# A minibinder for a DUF6876 protein, one variant at a time

A leucine on a loop of the target lies beside a helix bearing a tryptophan, an aspartate and a threonine. What should a binder offer a surface that mixes grease and charge so closely? Our target is a DUF6876 domain-containing protein from Alphaproteobacteria, and our starting design is a helical minibinder of 94 residues.

Target sequence: MNALTKLDHFTGSENWYRHALVQRITYTDGVKYVADEAGAHWLVDIIATNQLEPKVKREEFQVWKLTVADGKGKVVCEDGNDNAVFSQDIDFTDFPEPGITMWLTDGVILLPSEY

Starting binder sequence: SLMDIIFKRFLSNNPSMLKIARLLLKENAEKAVEMSEKEIDDFVEKFIDHLQGYIEYFTNNDPEVIKELTKRLRKVFKKVIKDKIAKLKKELAQ

Modelled complex:
Amino acid sequence: MNALTKLDHFTGSENWYRHALVQRITYTDGVKYVADEAGAHWLVDIIATNQLEPKVKREEFQVWKLTVADGKGKVVCEDGNDNAVFSQDIDFTDFPEPGITMWLTDGVILLPSEY
Amino acid sequence: SLMDIIFKRFLSNNPSMLKIARLLLKENAEKAVEMSEKEIDDFVEKFIDHLQGYIEYFTNNDPEVIKELTKRLRKVFKKVIKDKIAKLKKELAQ
């Protein structure tokens, strides 16, 4: 948990990392840090996967929310109007409670503090 | 078996990986239906390579469990990919 308590120190990004499988998607230093520290590349994979789905990819600005409780998670993508356009239950995760919010815009996954 | 439990749990924690494989093939269907066996194996290895850190983490870096989990993942990815290619061949023939 302590590794993820100072994410607001990521105020911009020096590097952009290409997703290995959905190569038009990149992510920031802050997202890479979260994925590495919390073992959460699976979350980045879920976000990137849904850029192949018309229902999600048409949203120019996406809010991706992971909520975690009791070792279980739920991933939701919202449009910019608080409407859920995708959700997925996660049967088991050790991602730190209460979860995390990431954004996607212009093919880049980023932390809100990096916008 | 214990490996069956480990394998099922790994897939449930990485639920998008087989979906990504199917969607990437569909997105480039005309090239996908022309893939050779070697190209299919190379595509499978991209997923295995991407998952390597997860595999090590999930298995607590146990080499025997890593080897067996990886073997099962290769088989599943290859089957899913070949099944999807067969479906795309059928769709493009119509």

All structures and binding effects here are computed predictions, and experiments might show something different.

The binder's helix 2 lies along target D45, I46, T49 and L52, and both it and helix 4 touch that loop leucine, target L21. Helix 1 reaches toward another loop, around target F92. Every substitution is made in the binder, and each variant is compared with its parent, the best design up to that point.

## The flanks: helices 1 and 4

S12N replaces a helix 1 serine that only grazes target D91. Would this variant outcompete the parent for the target? No, it is predicted to lose. No reliable bound arrangement emerges, and so faint an original contact does not explain the loss.

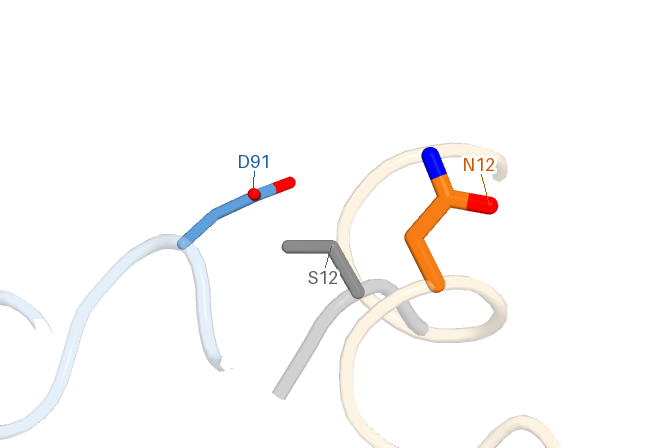
S12N beside target D91, with the old side chain in gray, the new one in orange and the target in blue. Each close-up shows one of several predicted models, with close polar atoms joined by dashes; the text follows the consensus of the predictions, so the two can differ.

Next door, N13Q lengthens an amide side chain that brushes target W42 and F92. Is that harmful or helpful to the complex? Neither; the prediction is roughly neutral. Glutamine brushes the same rings, while binder Y54 gains a hydrogen bond to target D45 and binder S16 loses contact with target I46. The two amides seem interchangeable here, and the parent stays.

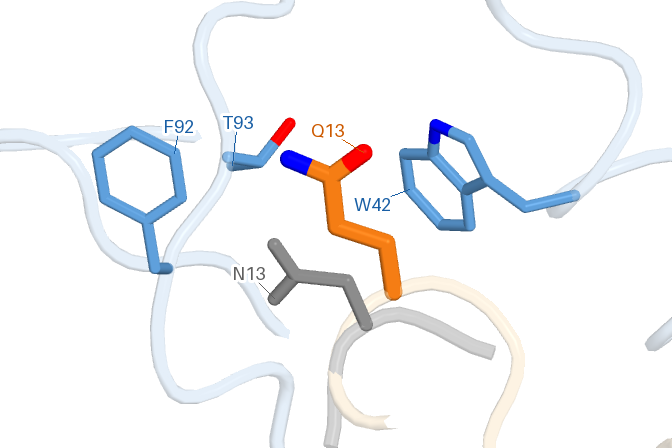
N13Q with target W42, F92 and T93.

On helix 4, H50Y+Y54F replaces a histidine that touches target L21 and hydrogen-bonds to D45, along with a tyrosine resting against target W42. Could we call this favourable for binding? No, it is computed to be unfavourable, and the binder's placement becomes uncertain. The larger ring at position 50 may spoil the bond to the aspartate, but we cannot separate that from the loss of the hydroxyl at 54.

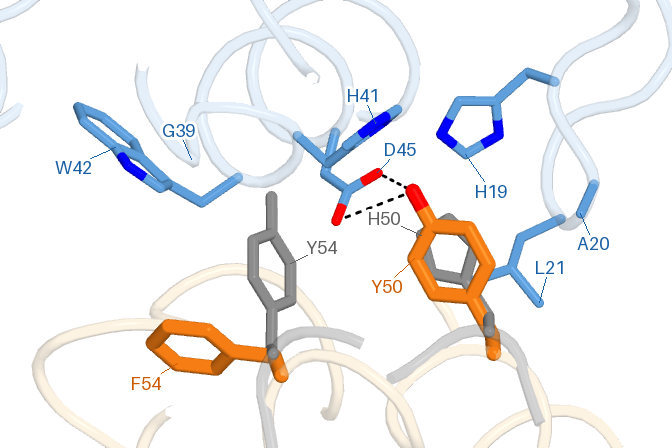
H50Y+Y54F among target residues including L21, H41, W42 and D45.

S12D+K46E changes two fringe residues, which lightly touch target D91 and L21 respectively. How does this variant bind compared with the parent? Far more weakly, the prediction says, with no trustworthy structure to inspect. Both substitutions make the binder more negative, so repulsion from a site rich in acidic residues is plausible, though neither can be blamed alone.

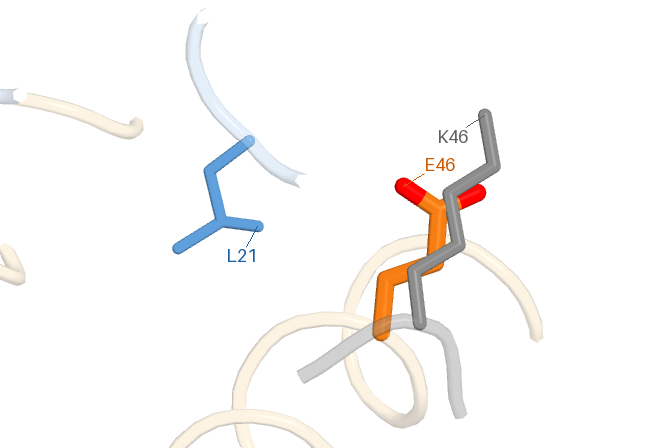
K46E beside target L21.

## Helix 2 along the target helix

K19A trims away a lysine that lies against target T49 and forms a salt bridge with target E53. Would the alanine variant beat the parent? No, it is expected to lose by a wide margin. The complex cannot be modelled with confidence, but alanine has neither the charge to pair with glutamate nor the long chain to cover threonine, which probably accounts for the result.

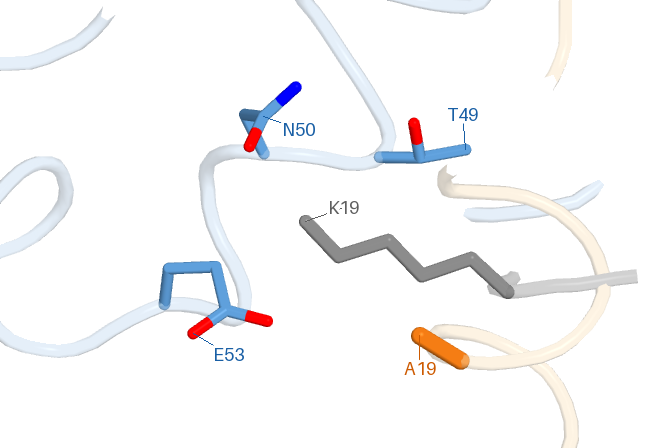
K19A with target T49, N50 and E53.

K19N swaps the same salt-bridging lysine for a polar amide. Does that help or harm the complex? It is predicted to harm it, although less than alanine does, and again the bound geometry is unresolved. Polarity alone seems a poor replacement for reach and positive charge.

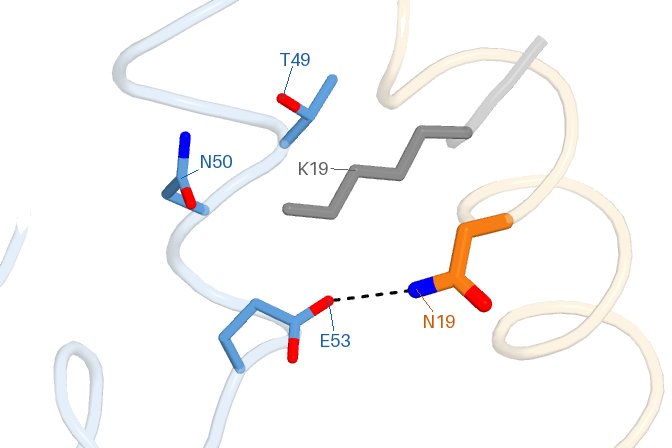
K19N with target T49, N50 and E53.

M17H+L24V replaces a methionine lying against target L21 and D45 and a leucine touching target L52. Is this a favourable change? No, it is computed to be strongly unfavourable, and it yields no dependable complex. A rigid ring may fit poorly where flexible methionine sits, or valine may fall short of the target leucine, or both.

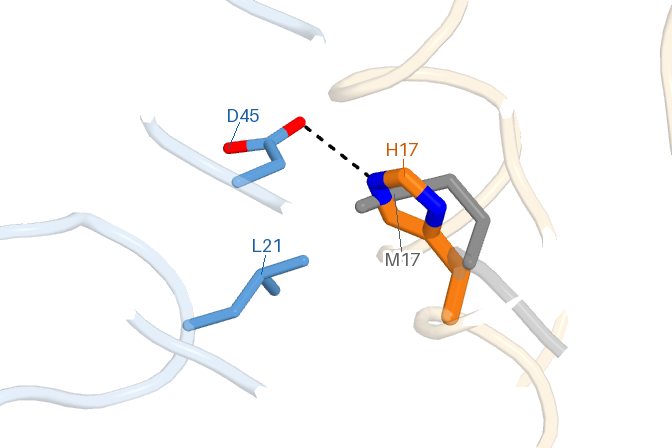
M17H beside target L21 and D45.

I20L merely moves a branch in a side chain that rests against target L21 and T49. How does its binding compare with the parent's? It is predicted to bind far more tightly. Leucine keeps those contacts and also reaches target V22 and L52. Meanwhile binder K19 gains a hydrogen bond to target N50, and binder M17 loses touch with target L21. Branching farther from the backbone probably fills the hydrophobic space between the target's loop and helix better, and leucine also suits a helix well. The I20L variant becomes the parent.

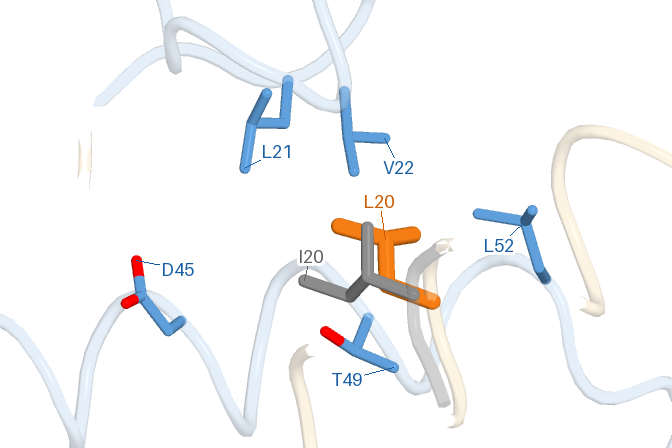
I20L among target L21, V22, D45, T49 and L52.

## Helix 1 and its neighbours in the interface

R9A+M17Y removes an arginine that now only skims target F92 and enlarges the methionine resting on target D45. Would this variant outcompete its parent? No, it is predicted to lose heavily. Y17 touches target L21 and even hydrogen-bonds to D45, but A9 makes no lasting contact, binder S16 loses target I46 and T49, and binder K19 also leaves T49. Perhaps the bulky ring props helix 2 away from the target, although the missing arginine may contribute. A new hydrogen bond does not guarantee a better design.

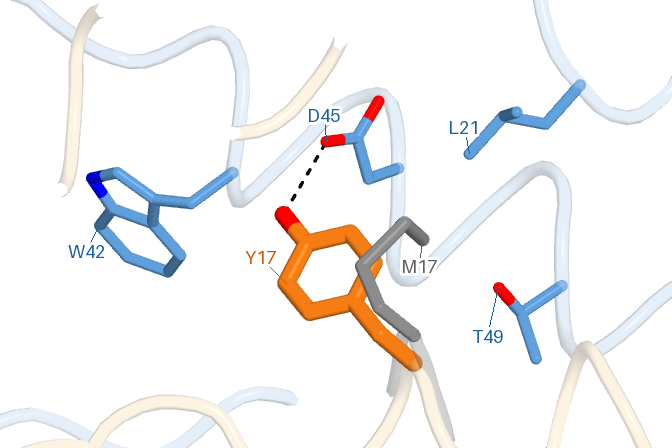
M17Y with target L21, W42, D45 and T49.

Now take N13Q in this parent, where the asparagine grazes target F92. Is it helpful or harmful here? Neither, as modelled. Glutamine settles more fully against the phenylalanine, but that contact apparently adds little, and the substitution is not kept.

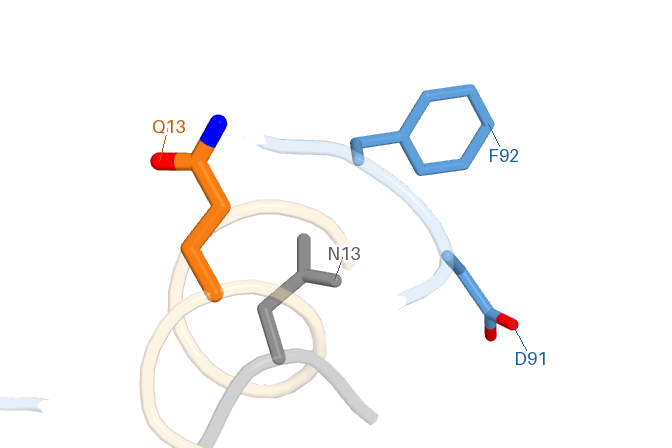
N13Q beside target D91 and F92.

S12N+N13Q changes the neighbours that brush target D91 and F92 together. Is the pair favourable for binding? It is predicted to be neutral. Q13 again lies against target F92, while N12 finds no steady partner. This edge of the interface seems tolerant of amides in the present parent, which stays unchanged.

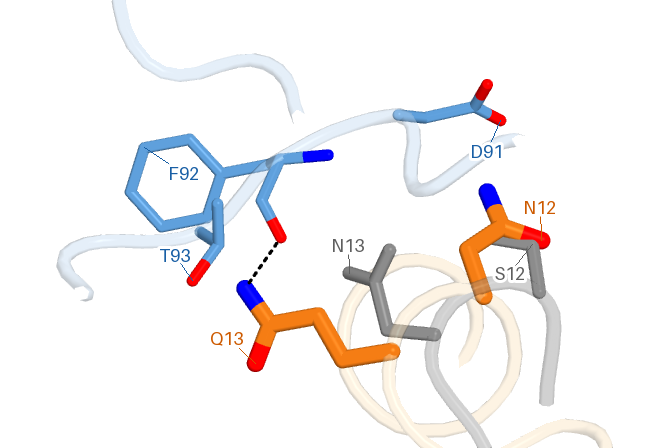
S12N+N13Q with target D91, F92 and T93.

What about S12N alone, replacing the serine that still just reaches target D91: how does that variant bind? About as well as the parent, by prediction, so it is set aside. Asparagine touches the aspartate as faintly as serine does. The same substitution hurts the starting design, so perhaps a better seated helix 2 makes the edge more forgiving.

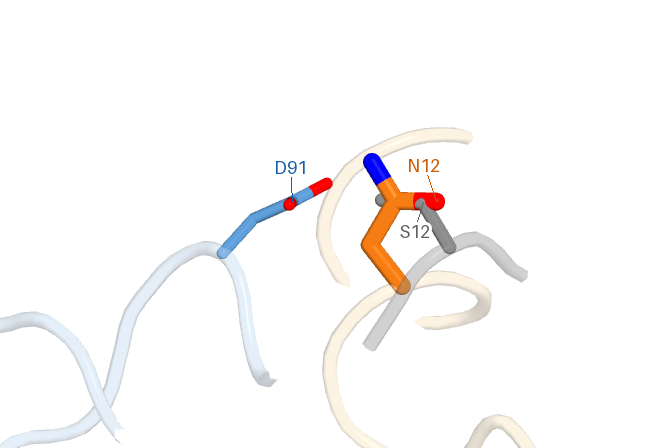
S12N beside target D91.

R9T+H50I replaces the arginine skimming target F92 and the histidine that meets target L21 and hydrogen-bonds to D45. Would this variant win against the parent? No, it is expected to fall far behind, and it has no convincing bound position. Isoleucine's side chain cannot hydrogen-bond to aspartate, which offers a likely reason, but R9T may share the blame.

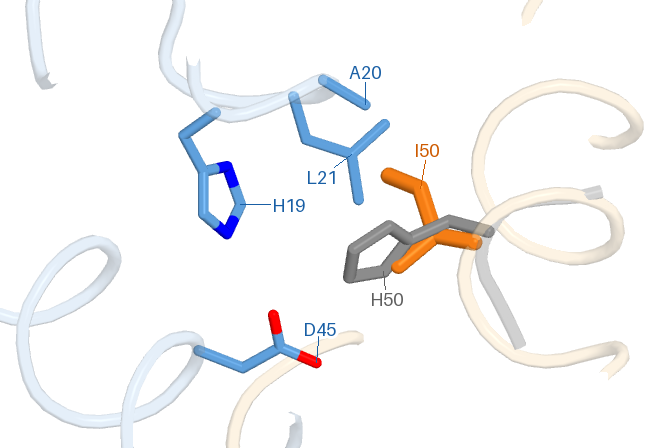
H50I, with the variant laid onto the earlier design's pose, near target H19, A20, L21 and D45.

## The surface around target L52

K19A+L24D removes the lysine that engages target T49, N50 and E53, and exchanges the leucine against target L52 for aspartate. Does the complex gain or suffer? It is predicted to suffer greatly, leaving no reliable picture of the contacts. K19A alone is already very costly in the starting design. A carboxylate facing leucine is presumably unwelcome too, but this pair cannot establish that.

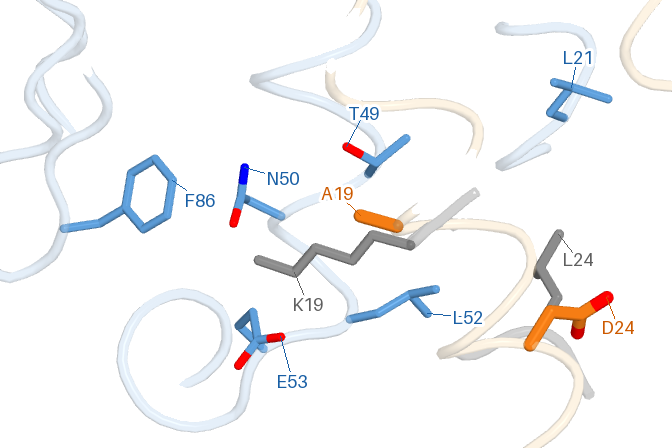
K19A+L24D with target L21, T49, N50, L52, E53 and F86.

L23Y puts an aromatic ring in place of a leucine lying against target L52 and E53. Is that favourable? No, it is computed to be very unfavourable. Tyrosine keeps only the contact with target L52, binder L24 loses its own hold on that leucine, and binder E27 loses its salt bridge to target R24. A new hydrogen bond from binder N13 to the backbone of target F92 does not compensate. The ring probably crowds this end of helix 2 out of position.

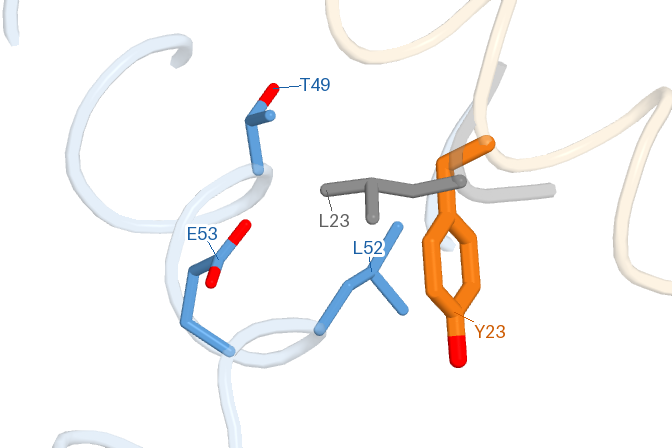
L23Y with target T49, L52 and E53.

S12N+L20T changes the serine near target D91 and the leucine nestled among target L21, V22, T49 and L52. How does this variant bind relative to the parent? Much more weakly, as modelled. T20 hydrogen-bonds to target T49 but gives up the leucine's packing, and N12 has no stable contact. Binder K19 loses its bond to target N50, although binder M17 regains target L21. Since S12N alone is neutral in this parent, L20T is the likely cause: threonine seems too short and polar for the space.

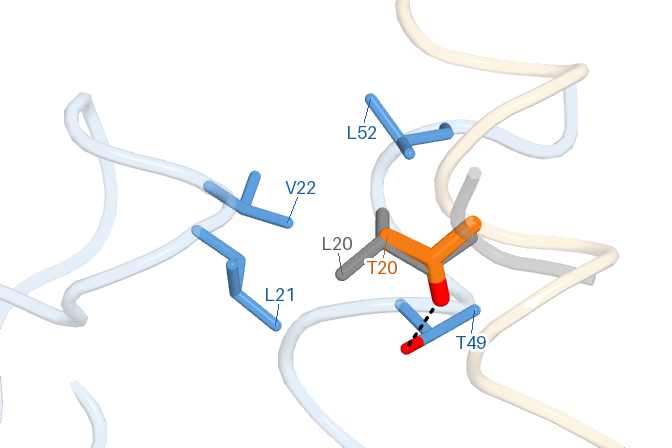
L20T among target L21, V22, T49 and L52.

## Around the rim

F7L shrinks a helix 1 phenylalanine that has no persistent contact with the target. Would this variant outcompete the parent? Plausibly not; the prediction has them evenly matched. Leucine likewise stays clear of the target, which probably explains the indifference, though binder M17 picks up target L21. The parent is retained.

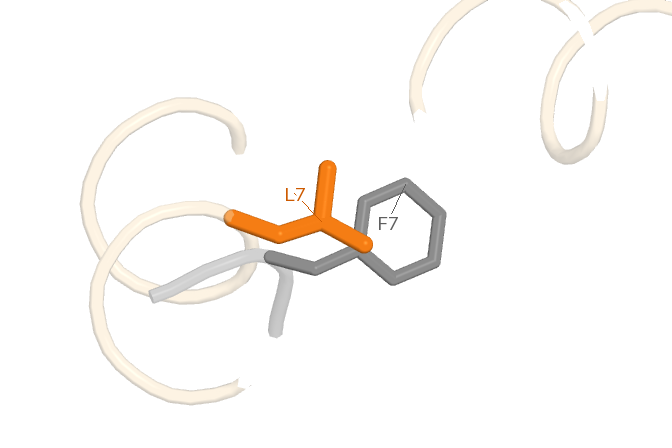
F7L, with no target residue close enough to be drawn.

S12N+Y54H alters the serine grazing target D91 and the helix 4 tyrosine resting on target W42. Is this harmful or helpful? It is predicted to be helpful. H54 lies against target H41 and hydrogen-bonds to D45, while N12 now packs against target D91 and hydrogen-bonds to it. Further hydrogen bonds join binder N13 to the backbone of target F92 and binder S16 to target T49, and binder M17 touches target L21.

A compact hydrogen-bond donor at position 54 may suit the aspartate and let the helices settle closer. Because S12N alone is neutral in this parent, the gain appears to need Y54H, though we cannot tell whether histidine would suffice without N12. Both are carried forward in the new parent.

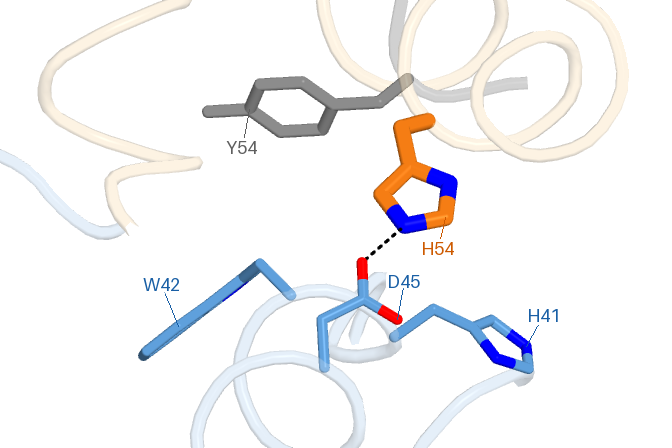
Y54H with target H41, W42 and D45.

L23F+K46T replaces the leucine against target L52 and a lysine that skims target L21. Could this be a favourable change? No, it is predicted to be strongly unfavourable. The new side chains keep those same contacts, yet binder P15 loses target Q88, binder S16 loses target I46, and binder K19 loses target T49. As with tyrosine, a ring at position 23 may shift helix 2, although K46T cannot be cleared. The parent stands.

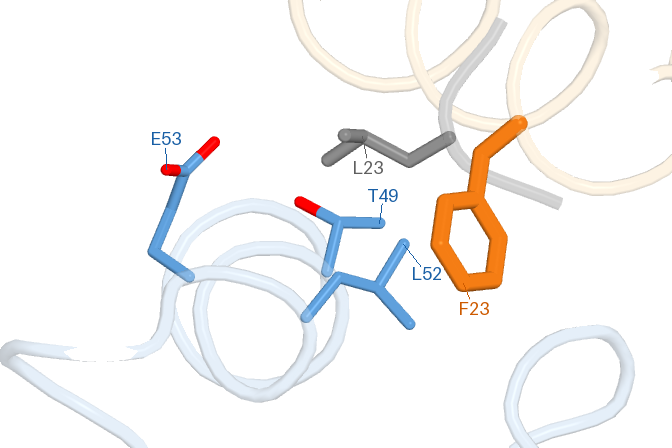
L23F with target T49, L52 and E53.

## The whole interface

The best design overall is S12N+I20L+Y54H. It is predicted to bind far better than the start, and its interface is modelled with confidence.

Final binder sequence: SLMDIIFKRFLNNNPSMLKLARLLLKENAEKAVEMSEKEIDDFVEKFIDHLQGHIEYFTNNDPEVIKELTKRLRKVFKKVIKDKIAKLKKELAQ

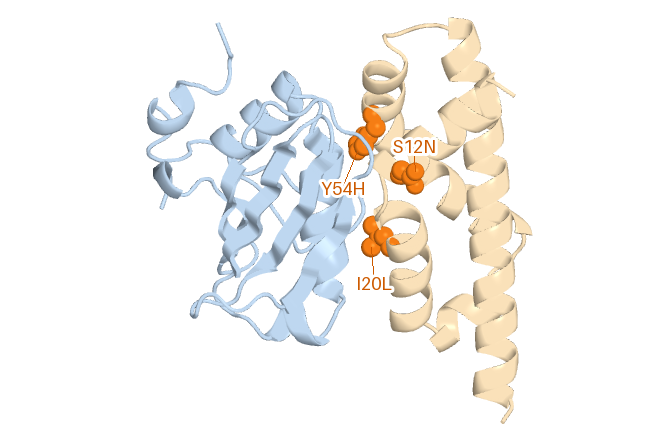
The whole final complex, with the target in pale blue, the binder in pale orange and the side chains that differ from the start as orange spheres.

So what does this target want? The predictions favour leucine at binder position 20, filling the space among target L21, V22, T49 and L52, and a long, positive lysine at 19, reaching target N50 and E53. They also favour leucine over a ring at 23. The best model surrounds these with binder M17 and F47 against target L21, binder L24 against target L52, and binder E27 paired with target R24.

On the polar side, the favoured design offers hydrogen-bond donors: binder H50 and H54 to target D45, binder S16 to target T49, binder Y57 to target D94, and binder N12 and N13 to target D91 and the backbone of F92. The individual worth of these bonds is less certain, and the effect of N12 depends on the rest of the design.

The predictions argue against short neutral residues at 19, a small polar residue at 20 and aromatic bulk at 23. More tentatively, since the evidence comes from paired substitutions, they discourage rings at 17, replacing binder R9, L24 or H50, and adding negative charge opposite this already acidic surface.